The target was a DinB family protein from Bacteroidota.

Target sequence: MNAATAEAERFISMYRQQVYQTIDLVSPVPSANYTITPVDNEQMFMGSRVNRINIGTLLRHLIIAESHWFSHLAQIQPGDTIPIPQNASEVAGIADGRPLTDKLLEVCGAGIDTVASLSAGQLTTEFVFVGRRFSVMGFLWSLFAHHAYHKGQIDQLMRELGQLPMEYMEYREKQAVIG

Starting minibinder sequence: MTPEERDEFLIKIALIIFDQVVNSPSVGDLDPAKVEAFKAKLAKMSDPKEIGKEMVAFLRENLDEKALAANGELIKILESFAEDPDSILRETMH

Folding the sequences together gives this model.
């Protein structure tokens, strides 16, 4: 296995565990609490697309962004531009609670299959997203970091609701080597 | 990054969004020559707010209601850019 595909395999292992952690993090949260928005003002907004910051909107944002990014990476060509994600109506119709985390897990599985299919050449392919140049492999780590960023927001929201979140390094497979 | 380099970067992002709109499947019959002439006009400008206003005006004048609705989120991003160019970073980096 060459260095590029070995890095992709480590990404797959780490990303899968991160998604499991997000799902496990929110699993004890009653679905009715997904819409509780402790601070509901413009200072919390991440633009017009993510403007009510609560557990429900953050999970939907992760689903939309990751599904969008993986689908474009699957067919990426040198010099391509990945377009800005738009609000996906099918996600808006998914109920809070288990239906959202099931969808996130679905997106995770499809994304992992995509990354596993990428050749070493594809992993080094360069493209543009939002005015910045990325390699495919570098963008995958950016996607990982983006997920962790929003997971941190979810953790903070849970603490504000008085629901103590699990520790982020509580991996499902206690005996496994992570990474 | 100088203020001029930052403005150029923000304008570059706005152009990406503009291109995403004009190239979307919902925009069927927009004359490519008209788009290129408009971009040439924008290339002579340097004020991000005025560029944003021109982009929004162009899209609202040239797209039918179906295309405007289909691209509503992206057009809102350009509207926000026209009022506050730095907002485009919040709108697009997620």
């Amino acid at each position: 296995m060459n260095a590029a595909t070995a890095e992709a395999e480590r990404f797959i292992s780490m990303y899968r565990q991160q998604v499991y952690q997000t799902i496990d993090l929110v699993s004890p949260v009653p679905s009715a609490n997904y819409t509780i928005t402790p601070v509901d003002n413009e200072q919390m907004f991440m633009g017009s697309r993510v403007n009510r910051i609560n557990i429900g909107t953050l999970l939907r944002h992760l689903i939309i962004a990751e599904s969008h990014w993986f689908s474009h990476l699957a067919q990426i060509q040198p010099g391509d531009t990945i377009p800005i994600p738009q609000n996906a109506s099918e996600v808006a119709g998914i109920a809070d609670g288990r239906p959202l985390t099931d969808k996130l897990l679905e997106v995770c599985g499809a994304g992992i299959d995509t990354v596993a299919s990428l050749s070493a050449g594809q992993l080094t392919t360069e493209f543009v997203f939002v005015g910045r140049r990325f390699s495919v492999m570098g963008f995958l780590w950016s996607l990982f970091a983006h997920h962790a960023y929003h997971k941190g927001q979810i953790d903070q929201l849970m603490r504000e609701l008085g629901q103590l979140p699990m520790e982020y390094m509580e991996y499902r497979e206690k005996q496994a080597v992570i990474g | 990054m100088t203020p001029e380099e930052r403005d150029e970067f923000l304008i570059k992002i706005a152009l990406i969004i503009f291109d995403q709109v004009v190239n979307s499947p919902s925009v069927g019959d927009l004359d490519p020559a008209k788009v290129e002439a408009f971009k040439a006009k924008l290339a002579k400008m340097s004020d991000p707010k005025e560029i944003g206003k021109e982009m929004v005006a162009f899209l609202r004048e040239n797209l039918d209601e179906k295309a405007l609705a289909a691209n509503g989120e992206l057009i809102k991003i350009l509207e926000s850019f026209a009022e506050d160019p730095d907002s485009i970073l919040r709108e697009t980096m997620h």

All structures and outcomes here were computed, by predicting each complex and scoring its interface, rather than measured.

## Mutant 1

A70→T/L74→Y was inferior by the score to the starting design, which remained the reference. Binder L74 had rested against target I84 and Q86, while A70 only grazed that glutamine. The mutant could not be placed reliably. Tyrosine may have been too bulky for the leucine's site, though neither mutation was tested alone.

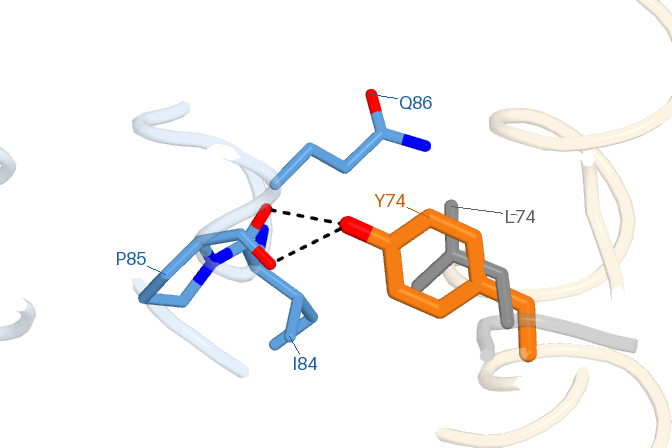
L74→Y is shown beside target I84, P85 and Q86, with the old side chain gray, the new one orange and target residues blue. Dashes in these pictures mark polar contacts in a single prediction; the text goes by what most predictions agree on, which may be fewer bonds.

## Mutant 2

Predicted affinity decreased with A70→M/E91→R/M93→A/H94→G, and no dependable pose emerged. In the reference, binder E91 hydrogen-bonded to target S48 and R49, M93 lay against target V130, and H94 bonded to target H150. Reversing a charge beside an arginine while trimming two contacting side chains plausibly loosened the binder's C-terminal end.

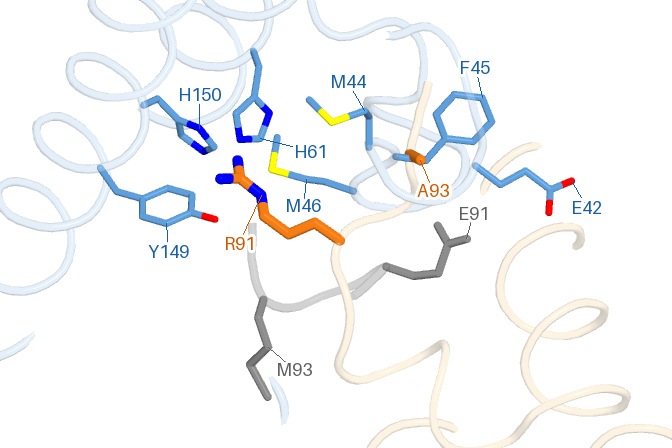
E91→R and M93→A are overlaid on the reference pose near target F45, M46, H61 and H150.

## Mutant 3

I16→L/E91→M left predicted affinity about the same and was not retained. Binder position 16 made only glancing contact with either side chain. Methionine at 91 still lay against target G47 and S48 but lacked the glutamate's hydrogen bonds, suggesting that those bonds had added little or that packing compensated.

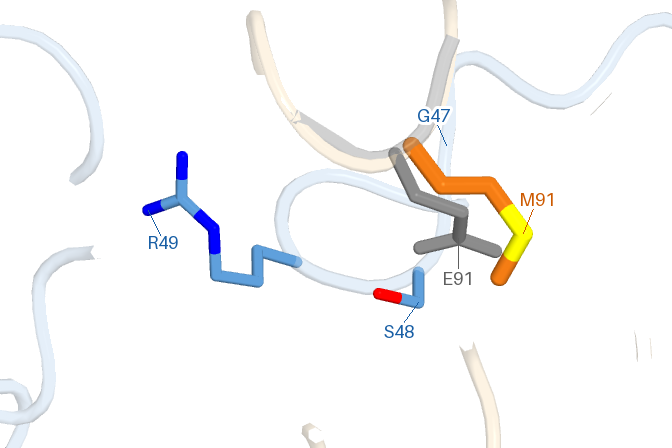
E91→M appears beside target G47, S48 and R49.

## Mutant 4

E91→D/H94→N was superior by the score and became the reference. Binder D91 kept the glutamate's hydrogen bonds and added one to the backbone of target R49, so the shorter carboxylate may have fitted this loop better. N94 stayed against target M46, gave up target Y149 and H150, and bonded through its backbone to target H61.

Elsewhere, binder E73 gained a salt bridge to target R49 and K76 a bond to the target S48 backbone, while F9 left target G131. Either mutation could have driven the improvement.

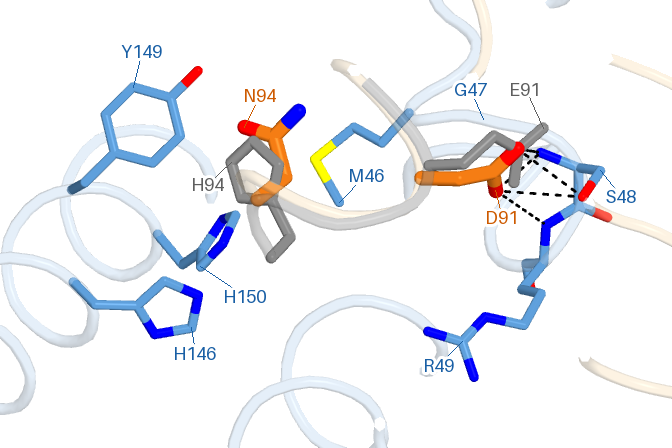
E91→D and H94→N are drawn with target M46 through R49, H146, Y149 and H150.

## Mutant 5

With Q20→R/A70→L, predicted affinity decreased sharply. Binder Q20, in helix 1, had packed against target P83 and I84 and hydrogen-bonded to the latter's backbone. A longer, charged arginine might not reproduce that fit, but the mutant's placement was uncertain, and the added bulk at 70 may also have mattered.

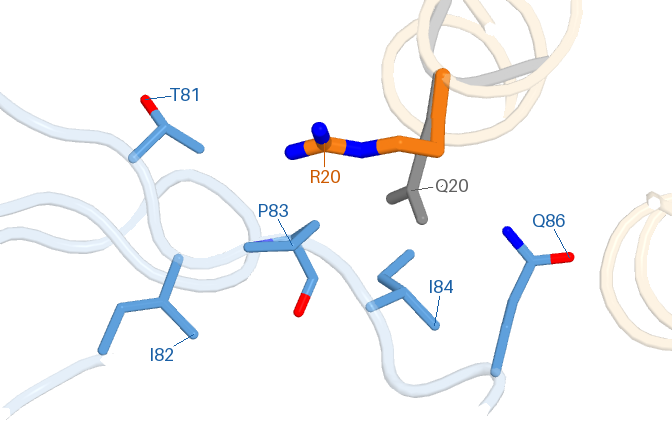
Q20→R is superimposed on the reference pose beside target P83, I84 and Q86.

## Mutant 6

G72→A/T92→L increased predicted affinity, and both mutations were carried forward. In binder helix 5, T92 had contacted target V130, whereas L92 reached target I84. Leucine plausibly suited this hydrophobic surface better than a small polar residue. Binder A72 only brushed target Q86, and D91 lost its backbone's bond to target R49.

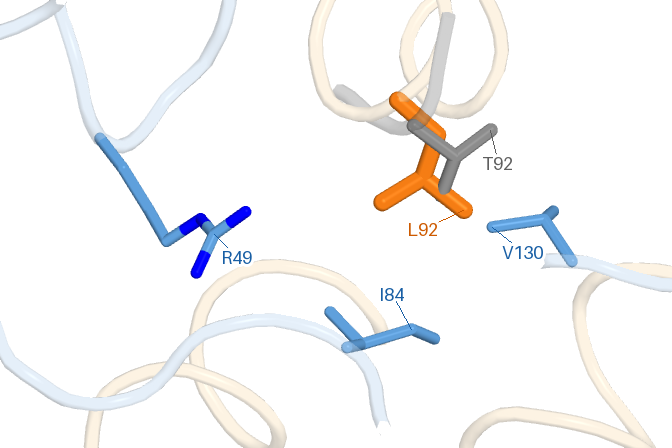
T92→L is shown among target R49, I84 and V130.

## Mutant 7

L74→F/D91→F was far inferior by the score and yielded no trustworthy pose. Phenylalanine could not supply the side-chain hydrogen bonds that binder D91 had made to the target's S48–R49 loop. The ring at 74 may also have crowded target I84 and Q86, where leucine had fitted.

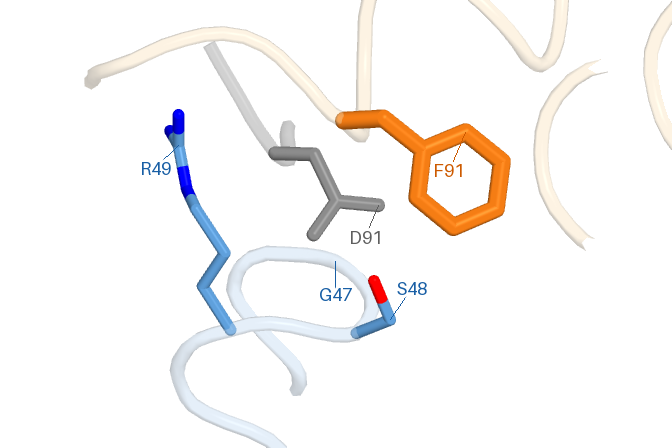
D91→F appears with target G47, S48 and R49.

## Mutant 8

Predicted affinity increased with D7→E/A72→G/R90→D/M93→L, making this the reference. Binder R90 had only skimmed target F45 through G47, but D90 settled against target M46. L93 reached target R132, whereas M93 had no longer held a steady contact. Binder L92 added target V130, and D91 recovered its backbone bond to target R49.

An acid at 90 may have suited a loop bearing an arginine. Binder position 7 had no consistent target contact, and the return to G72 suggested that alanine there was dispensable.

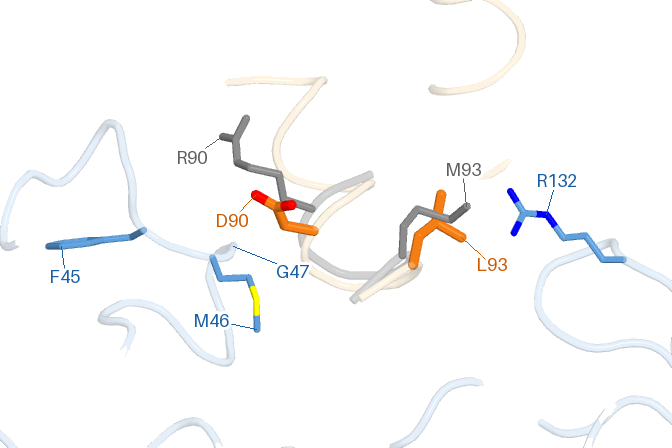
R90→D and M93→L are drawn with target F45, M46, G47 and R132.

## Mutant 9

E36→K/L93→F proved superior by the score and was kept. Binder position 93 shifted from target R132 to V130, a hydrophobic partner for the aromatic ring, and D90 gained a hydrogen bond to the target G47 backbone. Position 36 made no steady contact before or after, so phenylalanine was the likelier contributor, although it was not isolated.

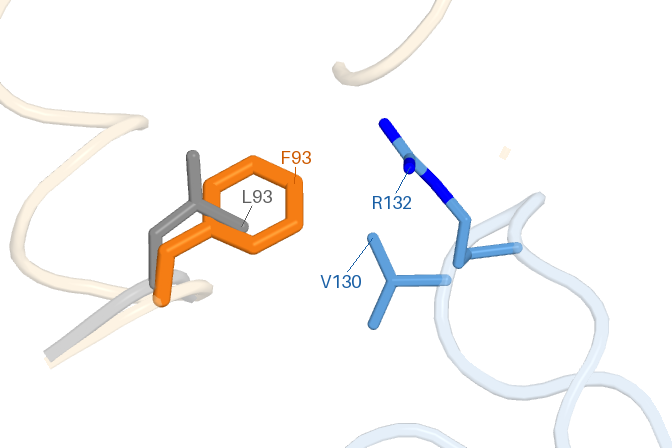
L93→F is shown near target V130 and R132.

## Mutant 10

I16→V/L74→R/I77→V/S87→A brought a large decrease in predicted affinity, and the binding mode was unresolved. In helix 4, binder L74 had covered target I84 and Q86, and I77 had leaned on target R49. Placing a charge at the first site and shortening the second probably weakened that packing. Binder I16 and S87 had made only marginal contacts.

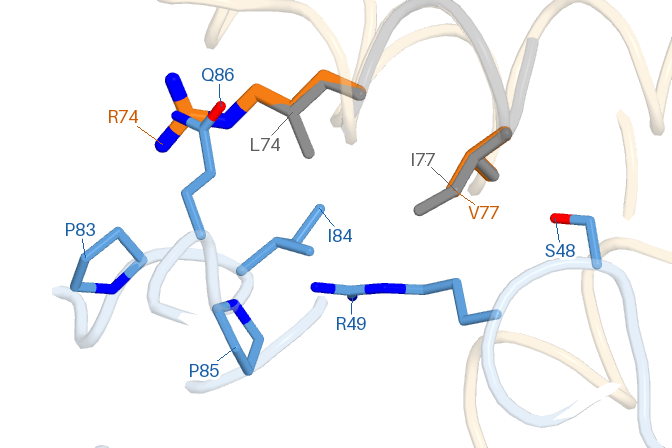
L74→R and I77→V are laid onto the reference pose near target R49, I84 and Q86.

## Mutant 11

By the score, N71→T/L92→Y was far inferior. Binder Y92 kept the leucine's contacts with target I84 and V130, added target F129, and hydrogen-bonded to the target I82 backbone. However, position 71 lost its light touch on target Q86, and binder E73 lost its salt bridge to target R49, its packing against Q86 and its bond to the A88 backbone. Accommodating the larger ring may have displaced helix 4, costing more than the new contacts supplied.

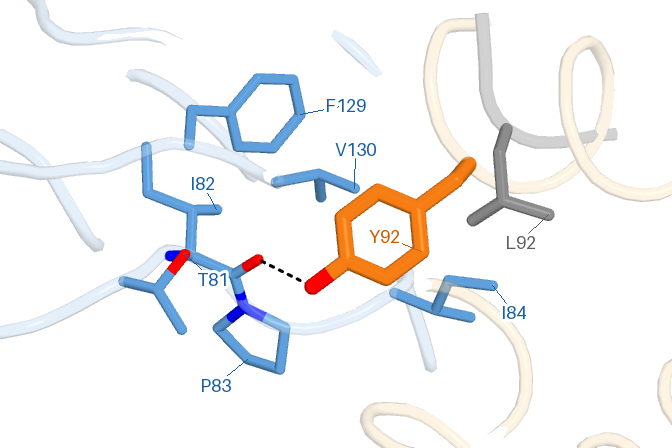
L92→Y appears among target I82, I84, F129 and V130.

## Mutant 12

Predicted affinity decreased greatly for N71→Q/K76→N/D91→Y/F93→N, which had no reliable placement. Binder N71 and K76 had been peripheral. The likelier causes were replacing the compact D91 at the target's G47–R49 loop with a bulky ring, and exchanging F93 for a polar amide beside target V130.

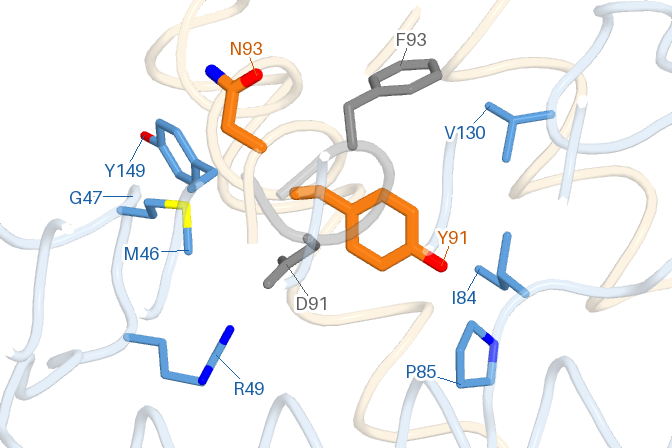
D91→Y and F93→N are shown with target G47, R49, I84 and V130.

## Mutant 13

I17→L/N94→Y was markedly inferior by the score. Binder I17 had touched target I84, while N94 lay against target M46 with its backbone bonded to target H61 and H146. Tyrosine may have kept the chain's end from approaching those histidines, or altered branching at 17 may have interfered. The pose was too uncertain to tell.

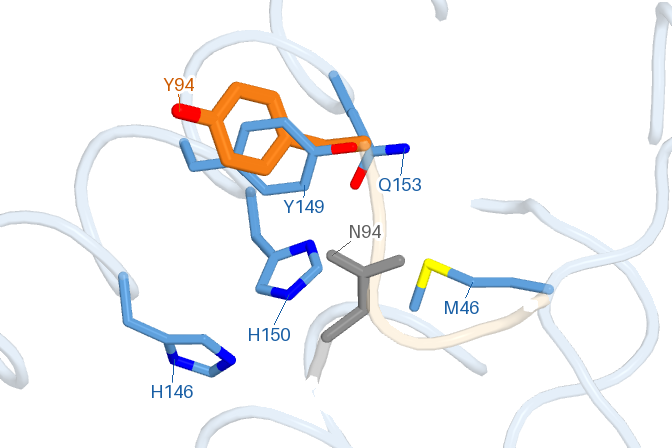
N94→Y is overlaid on the reference pose beside target M46, H146, Y149 and H150.

## Mutant 14

A67→S/K76→N/S87→T increased predicted affinity and became the reference. Binder position 67 still had no steady contact, 76 lost a faint one with target S48, and 87 continued to graze target G47. Binder D90 gained packing against that glycine, but these small changes did not clearly explain the result.

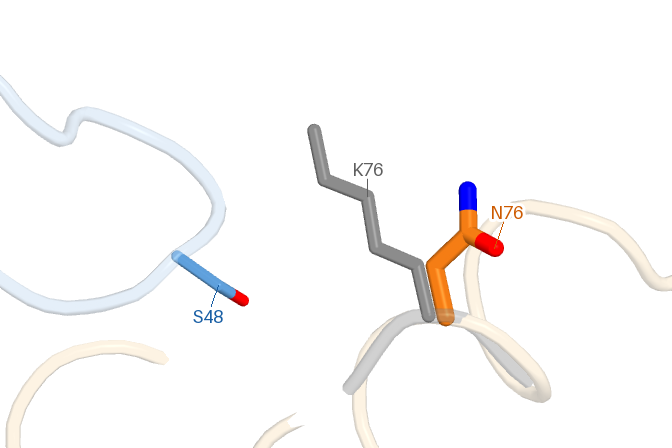
K76→N is drawn with target S48.

## Mutant 15

A steep decrease in predicted affinity followed I17→Y/Q20→M/L74→H/D91→T, and no convincing pose was found. Binder I17, Q20 and L74 had all gathered around target I84, and methionine could not replace the glutamine's bond to its backbone. T91 also removed the carboxylate beside target S48 and R49, so two contact patches were probably disturbed together.

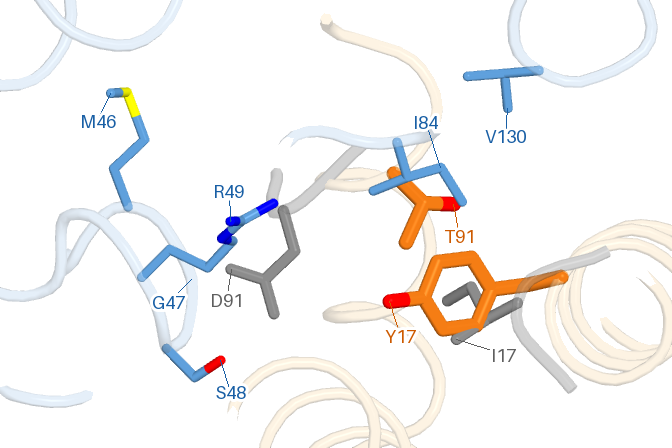
D91→T and I17→Y are superimposed on the reference pose with target S48, R49, I84 and V130.

## Mutant 16

E73→Q/D90→N was far inferior by the score. Binder E73 had formed a salt bridge with target R49, packed against Q86 and A88, and bonded to the A88 backbone, whereas Q73 merely brushed the arginine. Binder N90 lost the aspartate's packing and its bond to the target G47 backbone. The bond from binder S80 to target S48 also disappeared. Because both amides nearly preserved size and shape, negative charge appeared important at one or both positions.

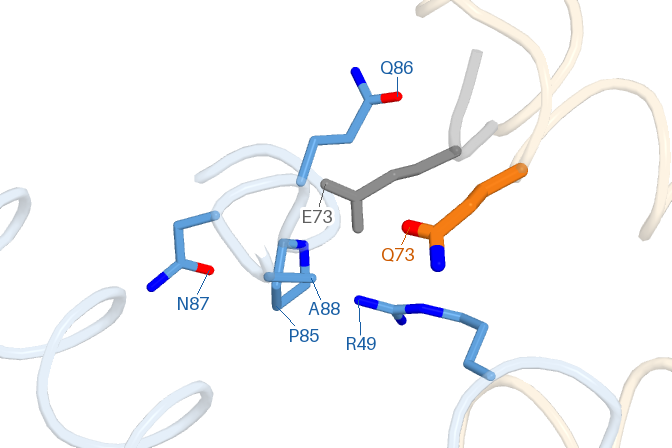
E73→Q appears beside target R49, Q86, N87 and A88.

## Mutant 17

For E73→W/N94→T, predicted affinity decreased substantially, and the binder could not be positioned with confidence. Tryptophan at 73 had no charge to pair with target R49. The β-branched threonine may also have shifted the binder's terminal backbone away from target H61 and H146.

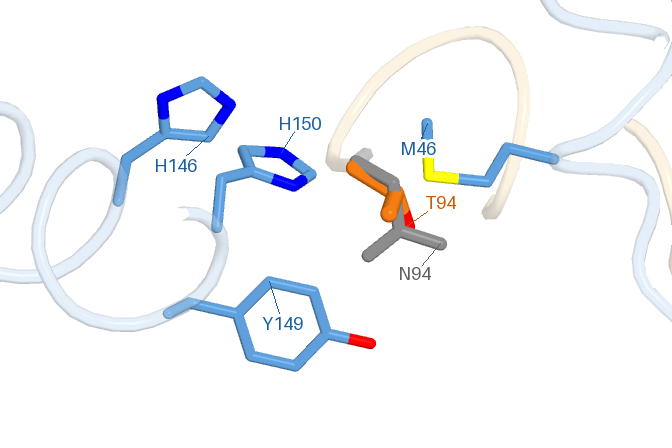
N94→T is shown with target M46, H146, Y149 and H150.

## Mutant 18

P3→E/D91→Y was greatly inferior by the score and gave no well-defined pose. Binder P3 had no steady target contact, which pointed toward the loss of D91 and its hydrogen bonds to target S48 and R49. An indirect effect of E3 could not be excluded.

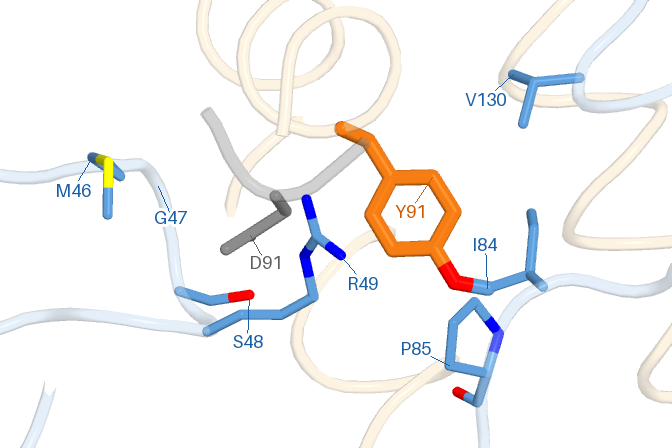
D91→Y is drawn with target M46 through R49, I84 and V130.

## The best design and what the predictions favored

Mutant 14 was the best overall, far superior to the start by the score and with a confidently predicted interface. It carried D7→E/E36→K/A67→S/K76→N/S87→T/R90→D/E91→D/T92→L/M93→F/H94→N.

Final sequence: MTPEEREEFLIKIALIIFDQVVNSPSVGDLDPAKVKAFKAKLAKMSDPKEIGKEMVAFLRENLDEKSLAANGELINILESFAEDPDTILDDLFN

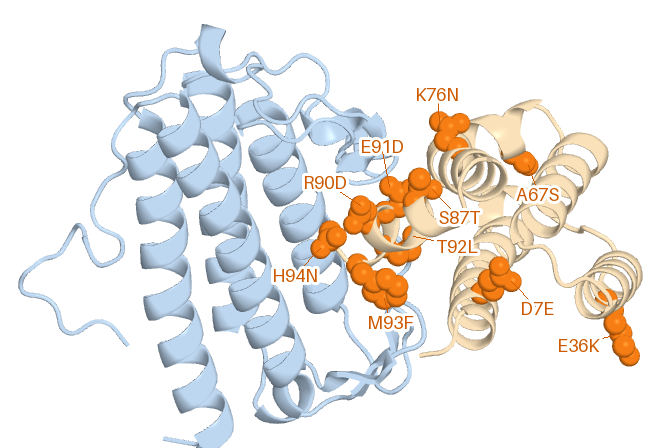
The whole final complex is shown with the target pale blue, the binder pale orange and side chains that differ from the start as orange spheres.

The predictions favored acidic binder residues around the target's M46–R49 loop: E73 for the salt bridge, and the short D90 and D91 for hydrogen bonds to the loop's backbone. Binder I77 and S80 supported this patch. A compact N94 ended the chain against target M46, with its backbone bonded to target H61 and H146.

Around target I84 and V130, the favored side chains were mostly hydrophobic. Binder I17, L74 and L92 met the isoleucine, with Q20 offering an amide to its backbone, while binder I13, I16, L92 and F93 covered the valine.

The predictions argued against neutralizing binder positions 73 and 90 together, placing aromatics at 91 or tyrosine at 92 or 94, replacing Q20, and substituting rings or arginine for L74. Every mutant combined several mutations, so these preferences remained inferences, best supported where the pattern recurred, at 74 and 91.